Reading a minibinder's interface with a GreA/GreB family elongation factor

The surface this binder covers has two parts: a helical face rich in acidic side chains, and a neighbouring patch of aromatic and aliphatic residues on strands and a short helix. It belongs to a GreA/GreB family elongation factor from Reinekea. The binder, 74 residues long, lays its first helix along the acidic face and its second and third over the nonpolar patch. Every structure and binding effect here is computed, and none comes from measurement.

Target sequence: MNNPEITISSYDFDLISDLLDKMKSTEELEKLSAELDRANVVALKDLPGNIVAINSTVSFIIETTQKAFTYKLVTPKPKLEDGGLSIMSPIGSAIIGLSEGQTIEWPMSKGETVTVKITNVNHAERAQKLA

Starting binder: PPGETDEERHERYARRRERRRRRRKGYPGSWEANIARIVKLFNLSQDQLVELMLRPVVTYEQMEAEAKKIVAQQ

Predicted complex (target, then binder):
């Protein structure tokens, strides 16, 4: 269940809101839009280091297979660089604002699910420095 | 925006949230149901589903097109 309030920086809130304002509503985008409506918005400098944010590097595992992934969460680009994960992807949009240790589930056939667990979030210094 | 106070930003956020709430259609179908349909249609493995979910798909049609590409890589 994705009921917890997410925590998002004011920078990310504005950026995602701008993207959503330009796009036609879809089932996928309405879910993200609703999460932004109830999000806890904080100044970028106050965002905890274990919270997934745009330009953070996120590691996660698929619990059933234990396969591990590491991606940098980025805004949509015409050409996605290796190691980048768009916030407009199903996984990217689901993990924004969540913390290490949280999980997300997607359905498989016959009631089975794929469970993604966030194992590490790294806010290494980027071109977008804390103000 | 340059020169915006914290109070002005808070008010702008409240307006944006309200506008989005009013435009939301409240789709009865769920994104999860669309994903389940794609998994069944293409007989996706867990690995293939994860690969699909990492792609920038925001519509059913995009998801279907990418799923087709993924299974063709076999």
């Amino acid at each position: 269940m994705n009921n917890p309030e997410i925590t998002i920086s004011s920078y990310d809130f504005d950026l995602i809101s701008d993207l959503l304002d330009k796009m036609k509503s879809t089932e996928e985008l309405e879910k993200l839009s609703a999460e932004l409506d109830r999000a806890n918005v904080v100044a970028l400098k106050d965002l905890p280091g274990n919270i997934v944010a745009i330009n953070s590097t996120v590691s996660f595992i698929i619990e059933t297979t234990q396969k591990a992934f590491t991606y940098k969460l980025v805004t949509p680009k015409p050409k996605l660089e290796d190691g980048g994960l768009s916030i407009m992807s199903p996984i990217g949009s689901a993990i924004i604002g969540l913390s290490e240790g949280q999980t997300i589930e997607w359905p498989m056939s016959k009631g089975e699910t794929v469970t993604v667990k966030i194992t590490n979030v790294n806010h290494a210094e980027r071109a977008q420095k804390l103000a | 925006p340059p020169g915006e106070t914290d109070e002005e930003r808070h008010e702008r956020y409240a307006r944006r949230r309200e506008r989005r709430r009013r435009r939301r259609k409240g789709y009865p179908g769920s994104w999860e149901a669309n994903i389940a349909r794609i998994v069944k249609l293409f007989n996706l493995s867990q690995d293939q589903l994860v690969e699909l979910m990492l792609r920038p798909v925001v519509t059913y049609e995009q998801m279907e097109a990418e799923a087709k590409k993924i299974v063709a890589q076999q």

Swaps always refer to binder residues. Each candidate is built on, and compared with, the incumbent, the best design so far. Swaps made together share one outcome, so the explanations are inferences.

Q: Is the predicted effect of R17K with R19H on affinity enhancing, neutral or detrimental?

A: Neutral, so the incumbent stays. In the first helix, K17 still lies against target F13 and D37 but lacks arginine's hydrogen bonds to the backbone of target L36, D37 and A39. H19 gives up a salt bridge to target D21. These polar links appear dispensable here.

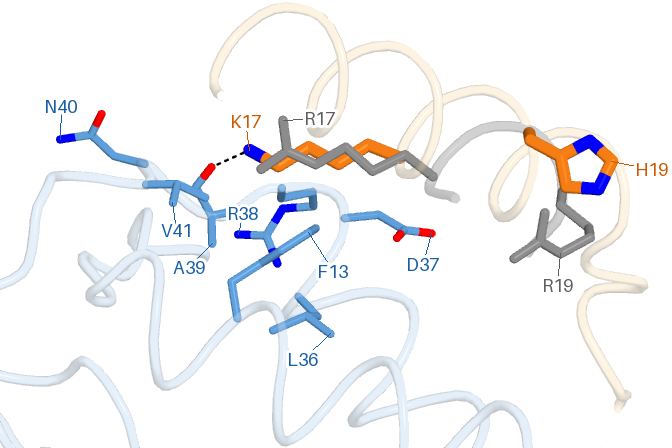
R17K and R19H near target F13, L36, D37 and A39, with old side chains gray, new ones orange and target residues blue. Dashes in these pictures mark polar contacts in a single prediction; only those that persist from model to model count as bonds in the text.

Q: With W31L and S45T, would the modelled binder hold the target more firmly?

A: Yes, more firmly, and this candidate becomes the incumbent. In the second helix, W31 rested on target E28 and P90. The smaller L31 keeps P90, meets target K31 and forms a backbone hydrogen bond to target E30, perhaps letting the helix sit more snugly. Loop position 45 only grazes target M108 either way.

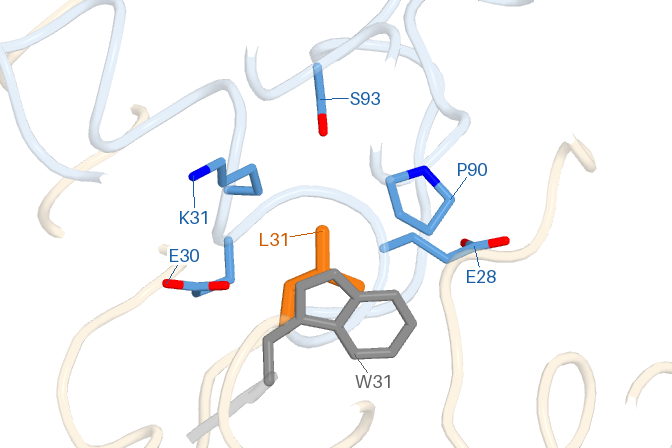
W31L beside target E28, E30, K31 and P90.

Q: Is the L54A, Y60K candidate worth synthesizing for tighter binding?

A: No, it is predicted to bind far worse. L54, in the third helix, nestles among target F69, Y71, L85 and I91. Alanine reaches only Y71, probably leaving a nonpolar hollow unfilled. In the fourth helix, K60 also loses the backbone hydrogen bond that Y60 made to target E27.

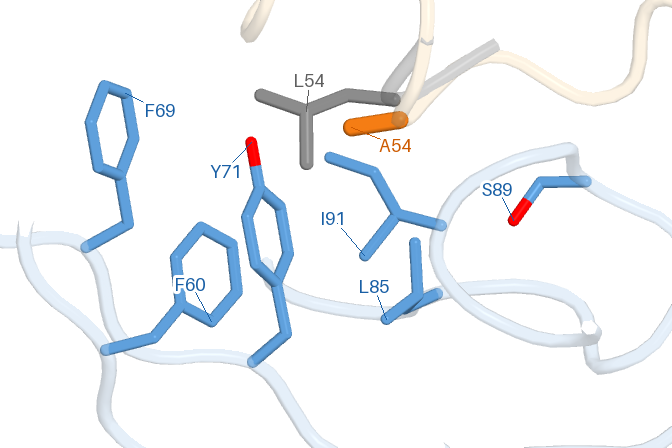
L54A among target F69, Y71, L85 and I91.

Q: Do R17A and R21L do anything to predicted binding?

A: Yes, they weaken it. A17 loses arginine's hold on target F13, D37 and the nearby backbone, L21 loses a salt bridge to target D37, and the binder shifts. Unlike the earlier lysine, alanine offers neither reach nor charge, so this stretch of helix may be left unanchored.

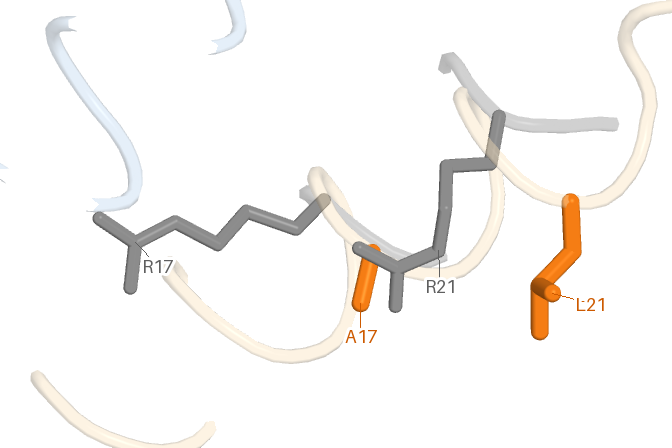
R17A and R21L, with the old binder laid onto the new pose and no target residue close enough to draw.

Q: Which way does computed affinity move with L31N and V50L?

A: Downward. Polar N31 only skims the target, giving up leucine's fit against target K31 and P90 and its bond to target E30. In the third helix, L50 touches target I62 and F69 just as valine did, which makes position 31 the likelier cause.

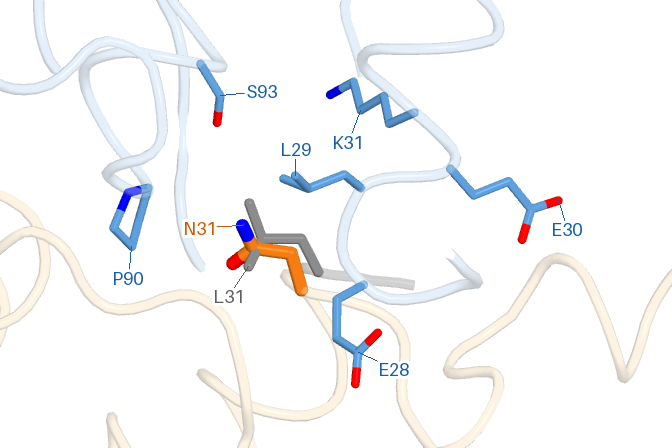
L31N near target E28, E30, K31 and P90.

Q: How would you classify the predicted effect of R23M, L44A and R55K?

A: Detrimental. R23, late in the first helix, donates hydrogen bonds to the backbone of target L20 and M23. Methionine's side chain cannot, and it finds no lasting contact. Loop positions 44 and 55 are marginal before and after, pointing toward the loss of R23.

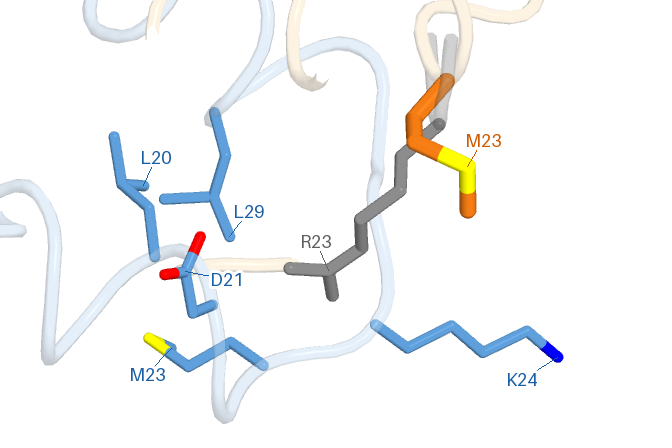
R23M near target L20, D21 and M23.

Q: Would Y13V, R17K and R20M give a firmer predicted hold?

A: Yes, and all three pass into the new incumbent. V13 keeps tyrosine's contacts with target F13 and V41 while dropping those with target S10 and D14. K17 stays against target F13 and D37. M20 forgoes a hydrogen bond to target S17 but still meets target L20 and S33. Binder R9 and R16 gain contacts, so the trimmed first helix may settle better.

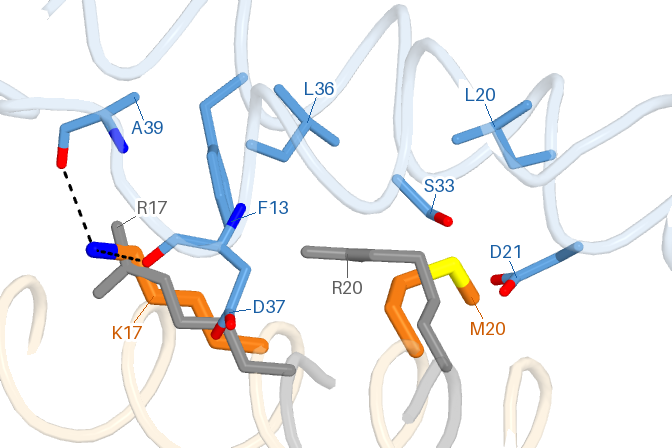
R17K and R20M along target F13, L20, S33, D37 and A39.

Q: Do the predictions justify making the R24Q, L49M, L54F candidate?

A: No, it probably binds worse. In the first helix, Q24 loses arginine's salt bridge to target D37 and hydrogen bonding to target S33. In the third, M49 adds target W106 and F54 adds target F60, but binder I35 and V50 lose their contacts with target W106 and F69 respectively. The new side chains may crowd their neighbours.

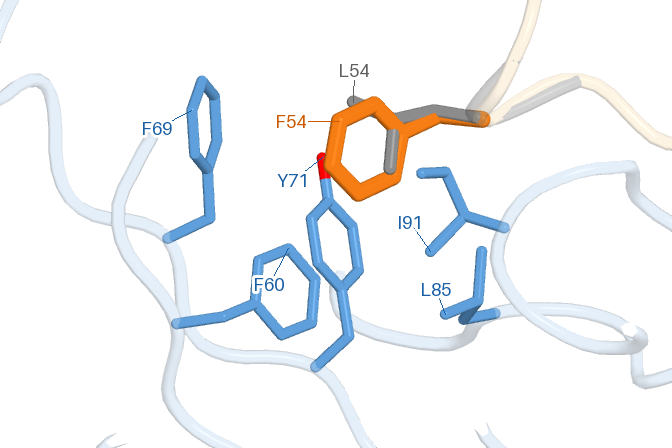
L54F among target F60, F69, Y71, L85 and I91.

Q: Do V50H, R55F and V57L change modelled binding at all?

A: Yes, they weaken it greatly. V50 sat against target I62 and F69, whereas H50 trades I62 for target F60, bringing a polar ring into greasy surroundings, a plausible penalty. In the following loop, position 55 stays peripheral and L57 meets target P90 as valine did.

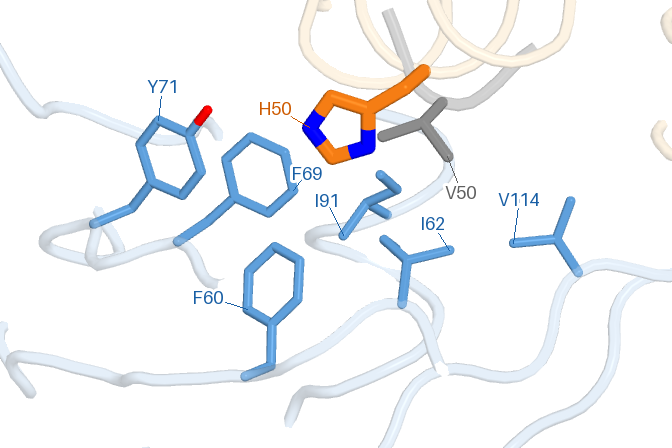
V50H among target F60, I62 and F69.

Q: Where does predicted affinity go with R24I and P28A?

A: Upward, making this candidate the incumbent. I24 abandons arginine's polar links to target S33 and D37, keeps target A34 and picks up target T26. Binder M20 now reaches target F13 and L36. A compact nonpolar residue may suit position 24, though A28, which loses proline's faint touch on target E30, could help by freeing the loop.

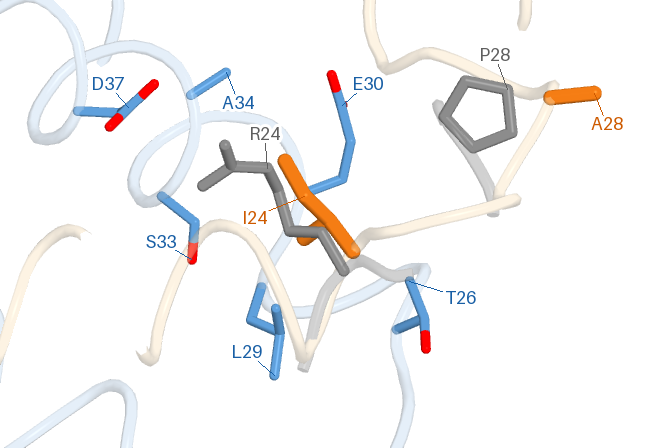
R24I and P28A near target T26, E30, S33, A34 and D37.

Q: Are M53Y and V58L together predicted to be enhancing, neutral or detrimental?

A: Detrimental. Y53, in the third helix, retains methionine's contacts with target P90, I91 and W106, while loop residue L58 adds target S89 and P90. Those contacts do not explain the decline. Crowding might, since binder I35 leaves target W106 and binder L49 leaves target V114.

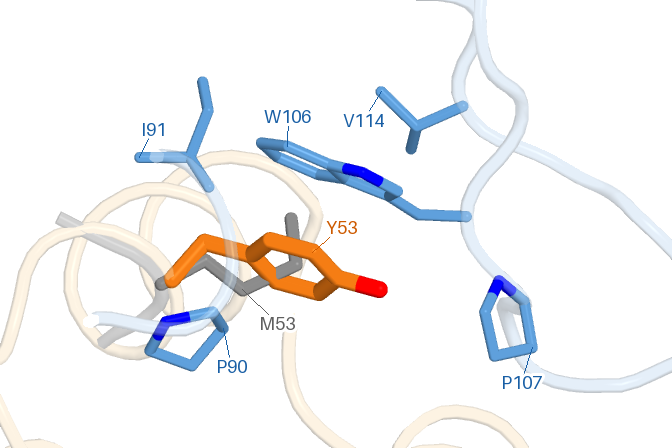
M53Y beside target P90, I91 and W106.

Q: Given L54K and P56Q, would the binder be expected to grip more firmly?

A: No, far less firmly. K54 hydrogen-bonds to target Y71 but loses leucine's contacts with target L85 and I91, and it places a charge in a nonpolar hollow. Loop residue Q56, where proline hardly engaged, gains hydrogen bonds to target S86 and the backbone of target K77, apparently too little to compensate.

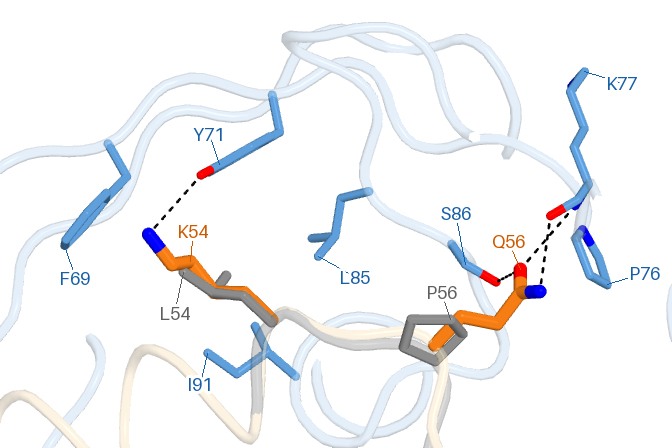
L54K and P56Q near target Y71, K77, L85, S86 and I91.

Q: Is the R23H, L31F candidate a promising one to synthesize?

A: No, its predicted binding is much worse. The shorter H23 loses arginine's bonds to the backbone of target L20 and M23 and its salt bridge to target D21. F31 keeps target K31 and P90 but, like the original tryptophan, touches target E28 and lacks the bond to target E30. Either loss could matter.

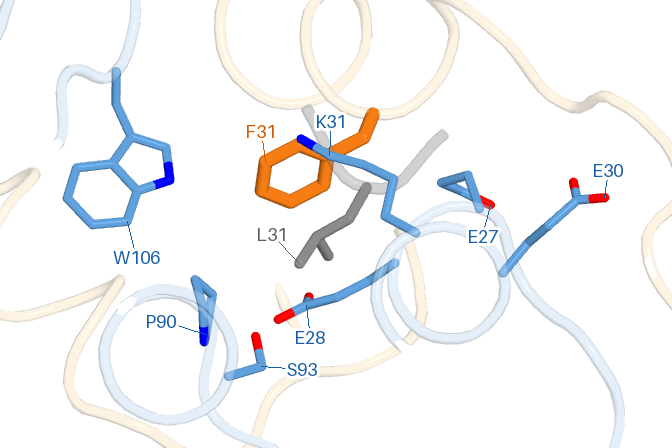
L31F beside target E28, E30, K31 and P90.

Q: Do M20E and L31I have any effect on computed binding?

A: Yes, they weaken it sharply. E20 hydrogen-bonds to target S17 and S33, but loses methionine's contact with target F13 and brings a negative charge near target D21, inviting repulsion. I31 loses target E30, K31 and P90, suggesting that leucine's shape matters as well as its greasiness.

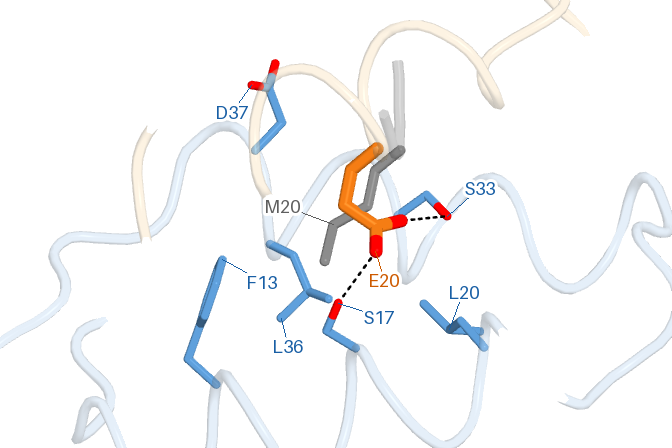
M20E near target F13, S17, S33 and L36.

Q: In which direction do R9L and E32I move predicted affinity?

A: Steeply downward. L9, early in the first helix, touches target S10 and A43 as arginine did, though it removes positive charge near an acidic face. In the second helix, I32 exchanges glutamate's salt bridge with target K31 for contact with target P107. That broken charge pair is the more visible loss.

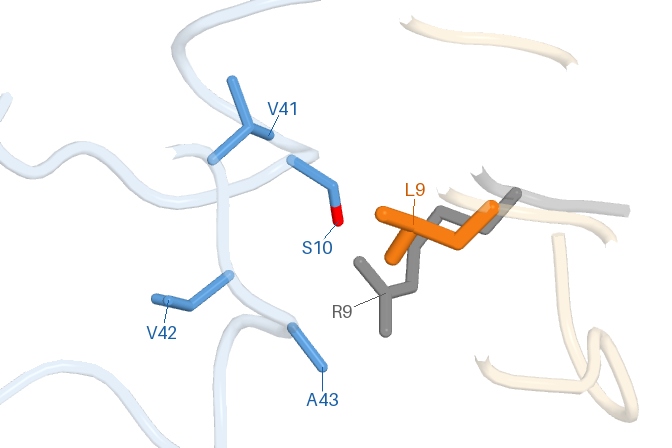
R9L beside target S10 and A43.

Q: What class of effect is predicted for R21Y with L49A?

A: Strongly detrimental, and the candidate cannot be placed reliably on the target, so its contacts are unknown. R21 formed a salt bridge with target D37, and L49 covered target M108 and V114. Tyrosine lacks the charge and alanine the bulk, so both parts of the interface may suffer.

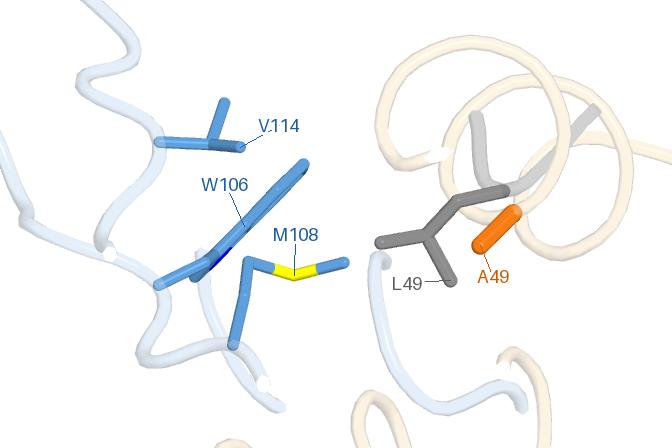
L49A with target W106, M108 and V114.

The best design overall carries Y13V, R17K, R20M, R24I, P28A, W31L and S45T. It is predicted to bind far better than the start, with a confidently modelled interface.

Final binder: PPGETDEERHERVARRKERMRRRIKGYAGSLEANIARIVKLFNLTQDQLVELMLRPVVTYEQMEAEAKKIVAQQ

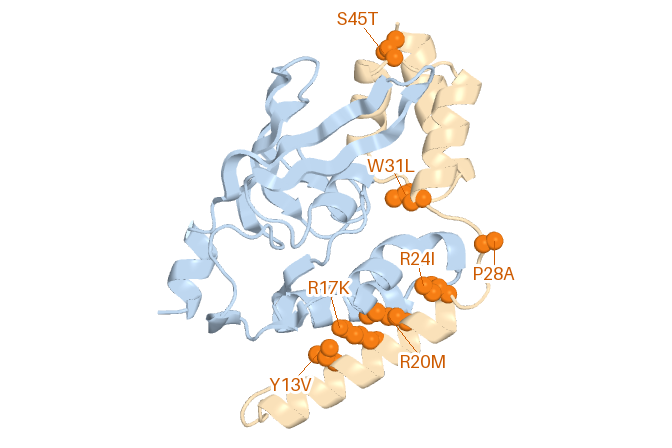
The whole final complex, with the target pale blue, the binder pale orange and side chains that differ from the start as orange spheres.

On the acidic face, the predictions favor long, positive binder side chains: R21 at target D37, R23 at target D21 and the nearby backbone, and lysine or arginine at 17. Binder R12 and R16 also pair with target acids, but are never varied. Between these charges, the better candidates carry nonpolar V13, M20 and I24, against target F13, V41, L36 and A34. In the second helix, they have L31 against target P90 and retain E32 opposite target K31.

On the nonpolar patch, the predictions favor moderately sized hydrophobic binder residues: L49 at target M108 and V114, V50 at target I62 and F69, M53 at target I91 and W106, and L54 among target F69, Y71, L85 and I91. They disfavor candidates that put alanine, charge or bulky rings at these positions, replace L31, add an acid at 20, or remove arginine from 21 or 23. Because no swap is tested alone, these preferences remain inferences.